Reshaping a nanobody against a Bacteroidota nucleotidyl transferase domain

The surface this nanobody covers is made of a short strand and nearby helices and loops, with a mix of aromatic, aliphatic and charged side chains. It belongs to a polymerase nucleotidyl transferase domain-containing protein from Bacteroidota. All structures and binding outcomes here are computed rather than measured.

The target's sequence: MDKSEALRISKGYLQRVRNSDLEFSEAWLFGSFAKGNQHDNSDIDLAIVLNSNTNHTFETEVKLMVIRKGEETIIEPHAFTKEEFDFRVPIVGQILKYGIKIEI

The starting nanobody: EVQLVESGGGLVQPGGSLRLSCAASGRTSSINSMAWYRQAPGKGRELVAGINGGGSTYYADSVKGRFTISRDNAKNTLYLQMNSLRPEDTAVYYCAASVHNFFFLSRMSPDWMQYWGQGTLVTVSS

Co-folded model of the target and the binder:
Amino acid sequence: MDKSEALRISKGYLQRVRNSDLEFSEAWLFGSFAKGNQHDNSDIDLAIVLNSNTNHTFETEVKLMVIRKGEETIIEPHAFTKEEFDFRVPIVGQILKYGIKIEI
Amino acid sequence: EVQLVESGGGLVQPGGSLRLSCAASGRTSSINSMAWYRQAPGKGRELVAGINGGGSTYYADSVKGRFTISRDNAKNTLYLQMNSLRPEDTAVYYCAASVHNFFFLSRMSPDWMQYWGQGTLVTVSS
């Protein structure tokens, strides 16, 4: 699986998330697929930046996991509030530097 | 800004115990999740134990049943009680903190931590 296929799978998943009652403003592909150093068992790492009126709770994380279907089960979703999506957190710095923003 | 300072490391015989402390100062109200990591010579940092803002805890399999993480919010202090120590527990132990609240604590990799202490050395040797 390459970056282009990871993006296709990610877009389908994010459209399903959009059709749920989970509101997000941004989504980013990051990790090995964004860097191009993926292997056959790599997860698709997605950062999902929630809208200001959407809380980051355990239920939010569970919902993002259970929405996955079929080939989307290799997606590892990571929810962030806008406040949590802060470049001073090293992983967010890496997402902003090496990640791919996904337009839906 | 947050500062983290570890203490309590030292030399101990196998089977012994140590209690590590990590004092947090500064804007500590922004901290949600905290963790202990360790780094043995020639290895990367590995997660030992973590605790989230709600008090849920996680332990690496290698330390389950021997180590206990706890947190005193009134003192802004994180603890690691280490019992039944083994030579393979020898490492520099680091306290780390994140503004991110983790609900799947096994996901607490070093890249998610924005504040780090300088480390305290634990040596388990005869």

Numbering runs sequentially along each chain and follows no antibody scheme. Each step makes one change in the binder's third complementarity-determining loop, CDR3, and is judged against the incumbent, the best design so far.

The binder's Trp112 rests against the target's His78, Phe80 and Ile91. How would W112P change the interaction? It is predicted to weaken it, so the starting design stays. The variant cannot be placed reliably on the target. Proline probably fails to replace the broad aromatic surface, and it may also distort the loop.

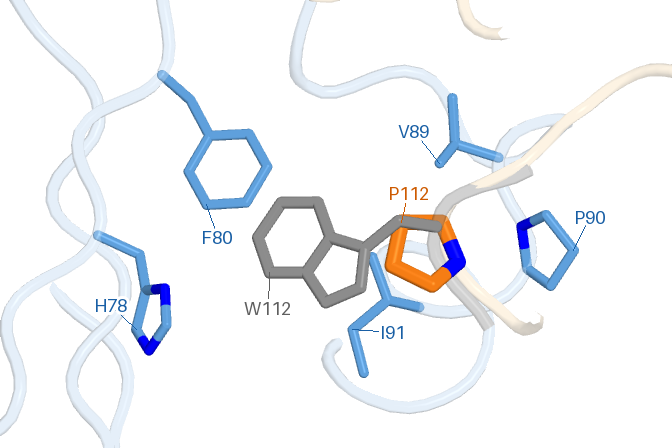
W112P laid onto the earlier design's pose, with the old side chain in gray, the new one in orange and target residues, including His78, Phe80 and Ile91, in blue. In every panel, a dashed line is a polar contact in that particular model; some don't hold up in repeat predictions, and the text doesn't count them.

The binder's Phe103 lies against the target's His56, Thr57, Phe58 and Glu61. Is F103R an upgrade over the incumbent? No, it is a predicted downgrade, and Phe103 stays. No dependable binding arrangement emerges. Arginine could in principle pair with Glu61, but this patch seems to value a flat, nonpolar ring more.

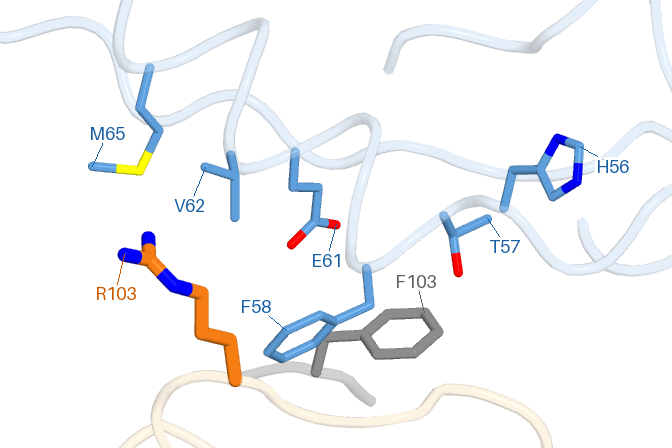
F103R beside the target's His56, Thr57, Phe58 and Glu61.

The binder's Val99 only grazes the target's Val89. Which way does affinity move with V99I? Predicted affinity moves upward, and the variant becomes the incumbent. Ile99 settles against the target's Glu84 and Val89, while the binder's Phe104 picks up the target's Met65. One extra carbon probably closes a gap while preserving valine's branched, hydrophobic character.

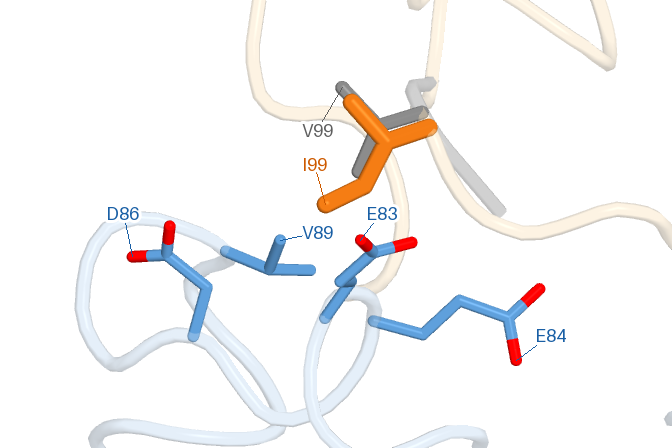
V99I beside the target's Glu84, Asp86 and Val89.

The binder's Asn101 makes a backbone hydrogen bond to the target's Glu84. Would the N101W variant lose grip? Yes, its modelled grip loosens, and Asn101 stays. Tryptophan meets the target's Phe58 and Glu61 instead. Meanwhile the binder's Ile99 loses the target's Val89, and its Phe103 loses the target's His56 and Thr57. The bulky ring appears to find its place at its neighbours' expense.

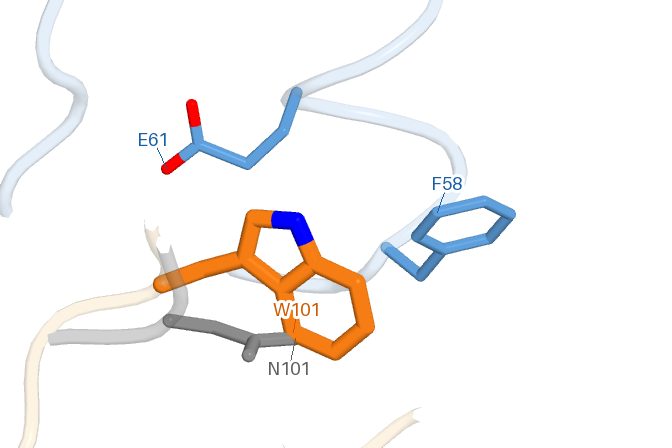
N101W near the target's Phe58 and Glu61, with the old binder laid onto the new pose.

The binder's Trp112 still covers the target's His78, Phe80 and Ile91. What would W112Y do to the interaction? It is predicted to strengthen it, and the change is carried forward. Tyrosine keeps the packing against Phe80 and Ile91 and hydrogen-bonds to His78. Elsewhere, the binder's Phe104 gains contact with the target's Phe58 and gives up Met65, and its Phe103 leaves the target's Glu61. The likely advantage is a ring that still covers the nonpolar patch while offering the histidine a polar partner.

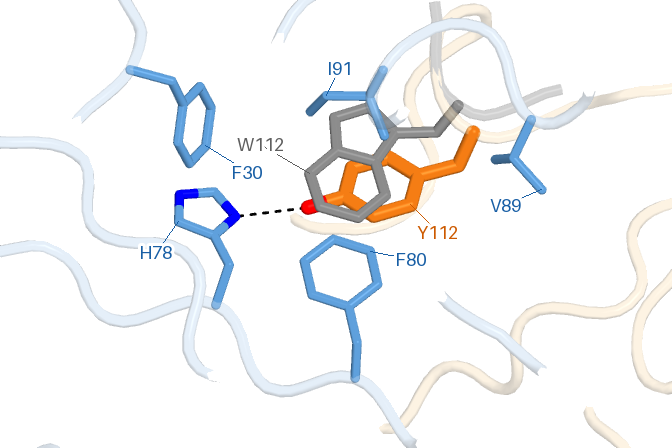
W112Y beside the target's His78, Phe80 and Ile91.

In this incumbent, Ile99 touches the target's Glu84, Asp86 and Val89. Is I99P an upgrade for binding? No, it is computed to be a downgrade, so Ile99 stays. Of those partners, proline retains only Val89. Its ring folds back onto the backbone and probably cannot reach as far along the target's loop.

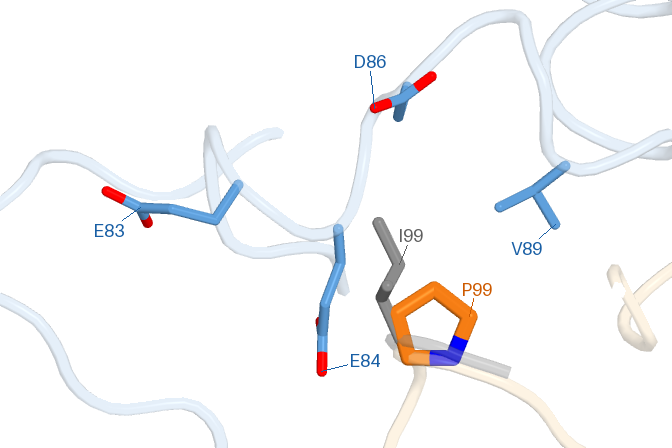
I99P beside the target's Glu84, Asp86 and Val89.

The binder's His100 sits against the target's Phe80 and Glu84. In which direction does H100Y move affinity? Upward, by prediction, and Tyr100 joins the incumbent. Tyrosine keeps both contacts, reaches the target's His56 and hydrogen-bonds to the backbone of its Ala79. The longer aromatic side chain seems to span this site, packing with its ring while tying itself to the strand.

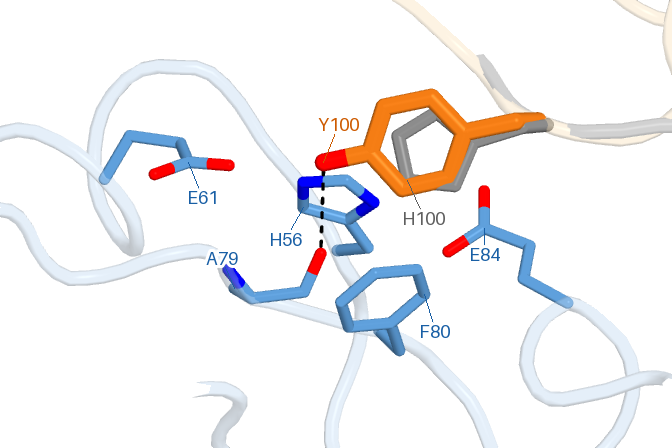
H100Y among the target's His56, Ala79, Phe80 and Glu84.

The binder's Phe103 now contacts the target's His56, Thr57 and Phe58. If the F103Y variant were made, would it lose grip? Yes, its grip is expected to loosen, and the incumbent stands. Tyrosine keeps those partners, adds the target's Glu61 and hydrogen-bonds to the His56 backbone, so the contacts do not explain the loss. Possibly, stripping water from the hydroxyl costs more than the new bond repays.

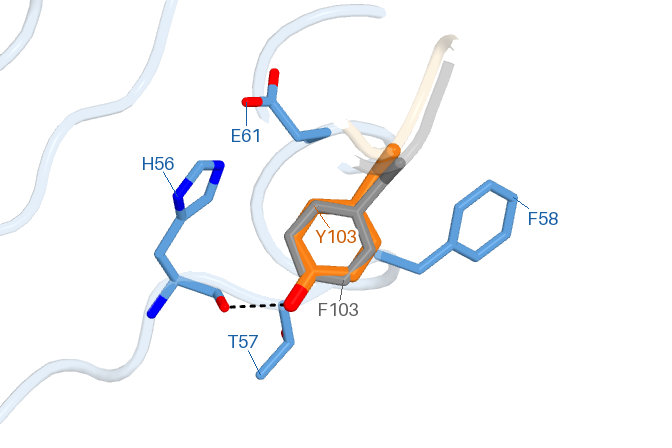
F103Y beside the target's His56, Thr57, Phe58 and Glu61.

The binder's Tyr100 touches the target's His56, Phe80 and Glu84 and bonds to its Ala79 backbone. How would Y100L alter the interaction? It is predicted to weaken it greatly, so Tyr100 stays. Leucine keeps Phe80 and Glu84 and adds the target's Val89, but loses His56 and the hydrogen bond. Packing also disappears between the binder's Arg107 and the target's Glu76, and between the binder's Tyr112 and the target's Phe80. Hydrophobic bulk alone seems a poor substitute for tyrosine's ring and hydroxyl.

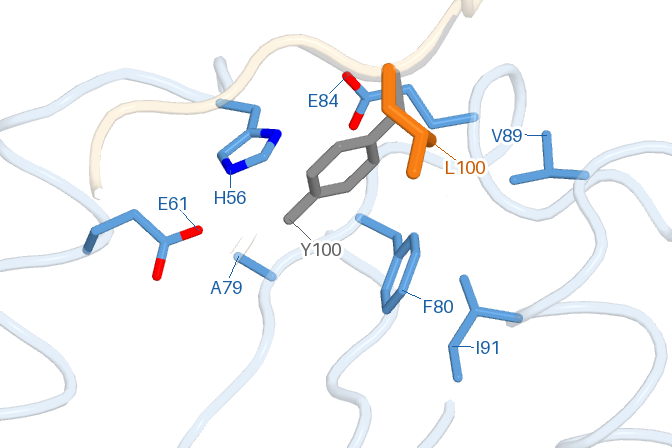
Y100L among the target's His56, Ala79, Phe80, Glu84 and Val89.

The ring of the binder's Phe103 remains against the target's His56, Thr57 and Phe58. Does F103L improve on the incumbent? No, it is a large predicted downgrade and is dropped. Leucine touches the same residues plus the target's Glu61, although the binder's Arg107 stops packing against the target's Glu76. Those contacts hardly account for so large a loss. With arginine and tyrosine also faring worse, the site appears to prefer a side chain that is both aromatic and nonpolar.

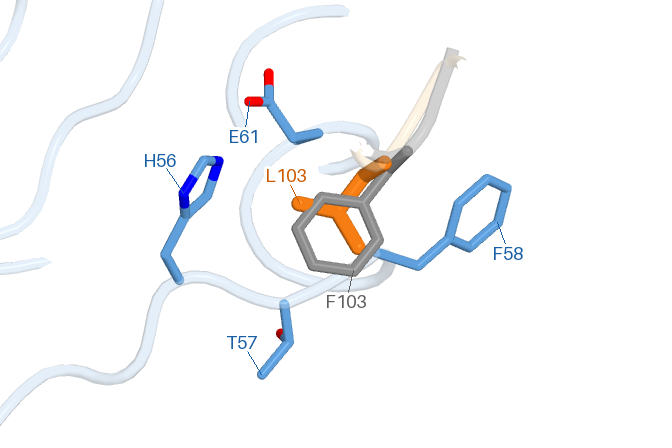
F103L beside the target's His56, Thr57, Phe58 and Glu61.

The incumbent's Ile99 leans on the target's Asp86 and Val89. Where does affinity go with I99N? Predicted affinity falls steeply, and Ile99 is kept. Asparagine merely brushes the target's Glu83, Glu84 and Val89, and the binder's Arg107 again loses its packing against the target's Glu76. Alongside valine and proline, this suggests that the position needs both reach and hydrophobicity, despite the acids nearby.

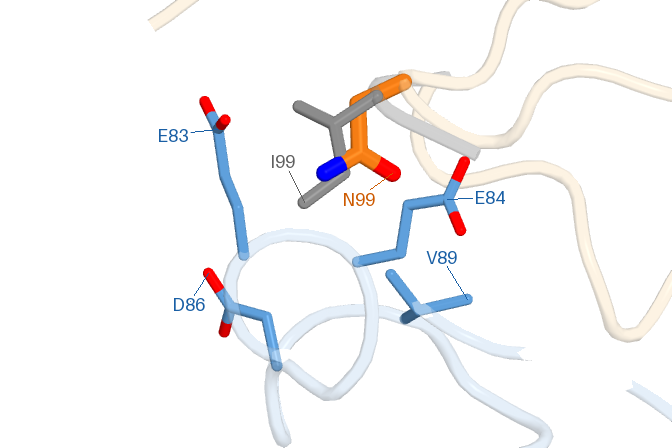
I99N beside the target's Glu83, Glu84, Asp86 and Val89.

The binder's Arg107 lies along the target's Glu76 and His78, forming a salt bridge with the former and hydrogen bonds to the latter and to the target's Pro77 backbone. Would R107D cost the binder grip? Yes, its modelled grip loosens severely, so Arg107 stays. No trustworthy placement is found for the variant. Aspartate is probably too short to rebuild this network, and its negative charge would be expected to repel Glu76.

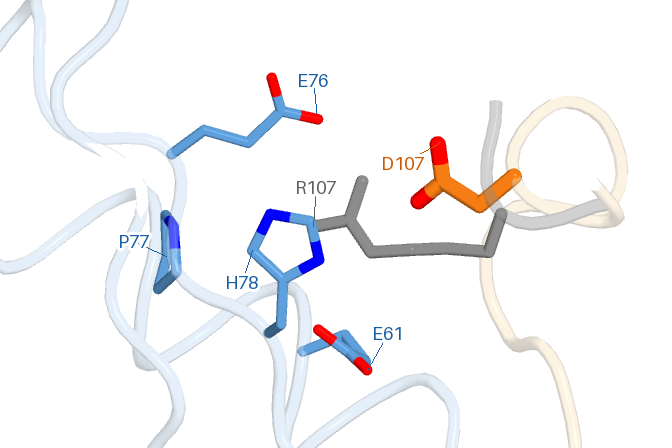
R107D laid onto the earlier design's pose, near the target's Glu76, Pro77 and His78.

The binder's Ser98 makes only glancing contact with the target's Val89. How would S98N affect the interaction? It is computed to weaken it greatly, and Ser98 stays. Asparagine likewise just skims Val89, while the binder's neighbouring Ile99 loses its hold on that residue. A small side chain here may help the loop present Ile99, which would let a residue matter while making little contact itself.

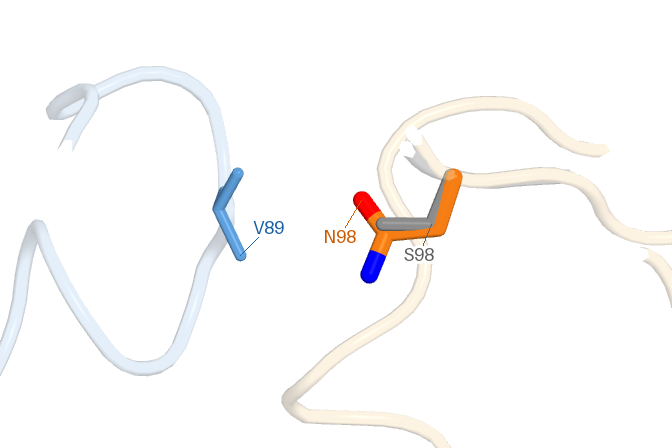
S98N near the target's Val89.

The binder's Asp111 rests on the target's Ile91, and their backbones share a hydrogen bond. Is D111F an upgrade? No, it is a predicted downgrade, so Asp111 remains. Phenylalanine preserves both the bond and the packing, leaving the result unexplained by contacts. The large ring finds no additional partner and may be left partly exposed to water.

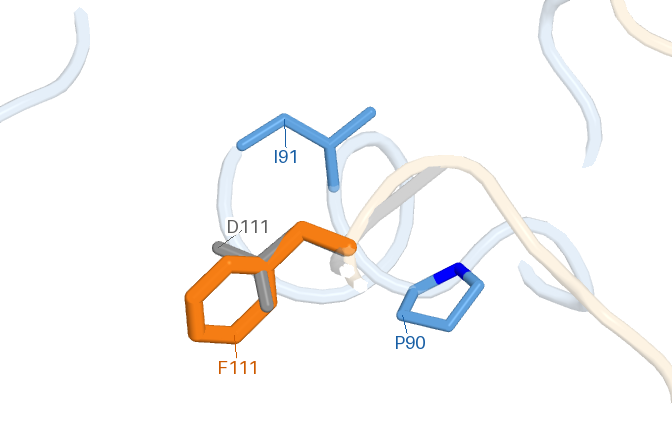
D111F beside the target's Pro90 and Ile91.

The binder's Tyr100 still bridges the target's His56, Phe80, Glu84 and Ala79 backbone. Which way does Y100K send affinity? Sharply downward in the prediction, and tyrosine is retained. Lysine keeps the Ala79 hydrogen bond and touches Phe80 and Glu84, but misses His56, and the binder's Arg107 no longer packs against the target's Glu76. The hydrogen bond is apparently not enough. Histidine, leucine and lysine all miss His56, which suggests that tyrosine's combination of shape and reach is what counts.

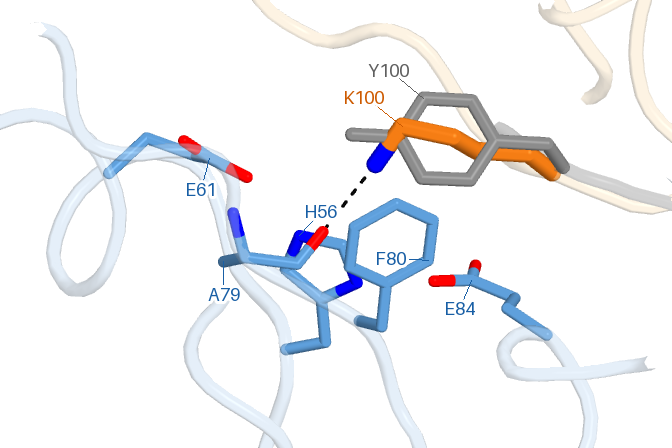
Y100K among the target's His56, Ala79, Phe80 and Glu84.

The binder's Asn101 still has its backbone hydrogen bond to the target's Glu84. Would the N101H variant lose grip? Yes, its predicted grip is far looser, and the change is dropped. Histidine keeps that bond, adds another to Glu84 and touches the target's His56, so the contacts offer no explanation. Since tryptophan also fares worse, asparagine may support a loop shape that these rings disturb.

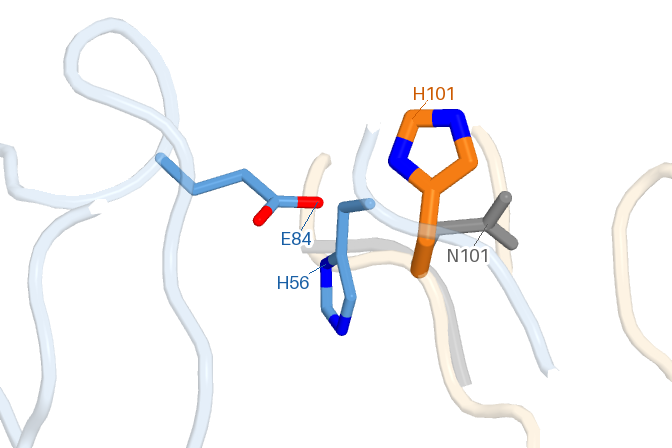
N101H beside the target's His56 and Glu84.

The best design overall carries V99I, W112Y and H100Y. It is predicted to bind far better than the starting nanobody, and its interface is modelled with confidence.

Its sequence: EVQLVESGGGLVQPGGSLRLSCAASGRTSSINSMAWYRQAPGKGRELVAGINGGGSTYYADSVKGRFTISRDNAKNTLYLQMNSLRPEDTAVYYCAASIYNFFFLSRMSPDYMQYWGQGTLVTVSS

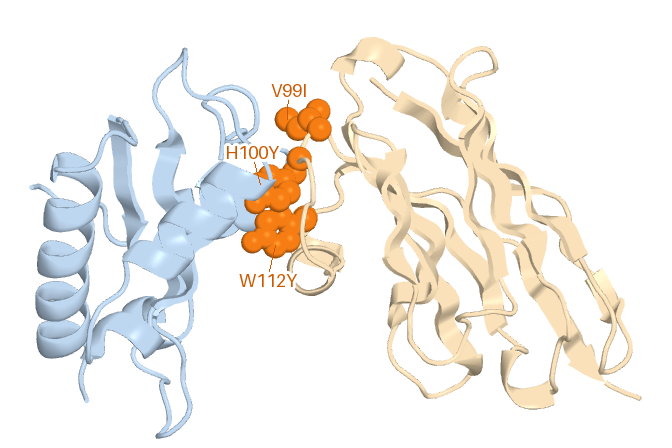
The whole final complex, with the target in pale blue, the binder in pale orange and the side chains changed by V99I, H100Y and W112Y as orange spheres.

Against this target, the predictions favor a CDR3 that holds the strand through both packing and polar bonds. That calls for a long, positive Arg107 facing the target's Glu76, Pro77 and His78, and for tyrosines at binder positions 100 and 112, which share the target's Phe80 and hydrogen-bond to its Ala79 backbone and His78, respectively. Nearby, the predictions favor the nonpolar ring of the binder's Phe103 over the target's His56 to Phe58, and the hydrophobic reach of its Ile99 toward the target's Asp86 and Val89. The binder's Phe104, against the target's Phe58 and Glu61, and its Gln114, against the target's Arg88 and Val89, complete the interface, though neither is varied here.

The predictions also favor keeping the binder's Ser98, Asn101 and Asp111 over the larger residues tried. They disfavor proline at 99 or 112, asparagine at 99, an acid at 107, loss of the ring at 100 or 103, and an added hydroxyl at 103. Extra contacts alone are a poor guide on this surface, since several changes gain them and still lower the predicted affinity.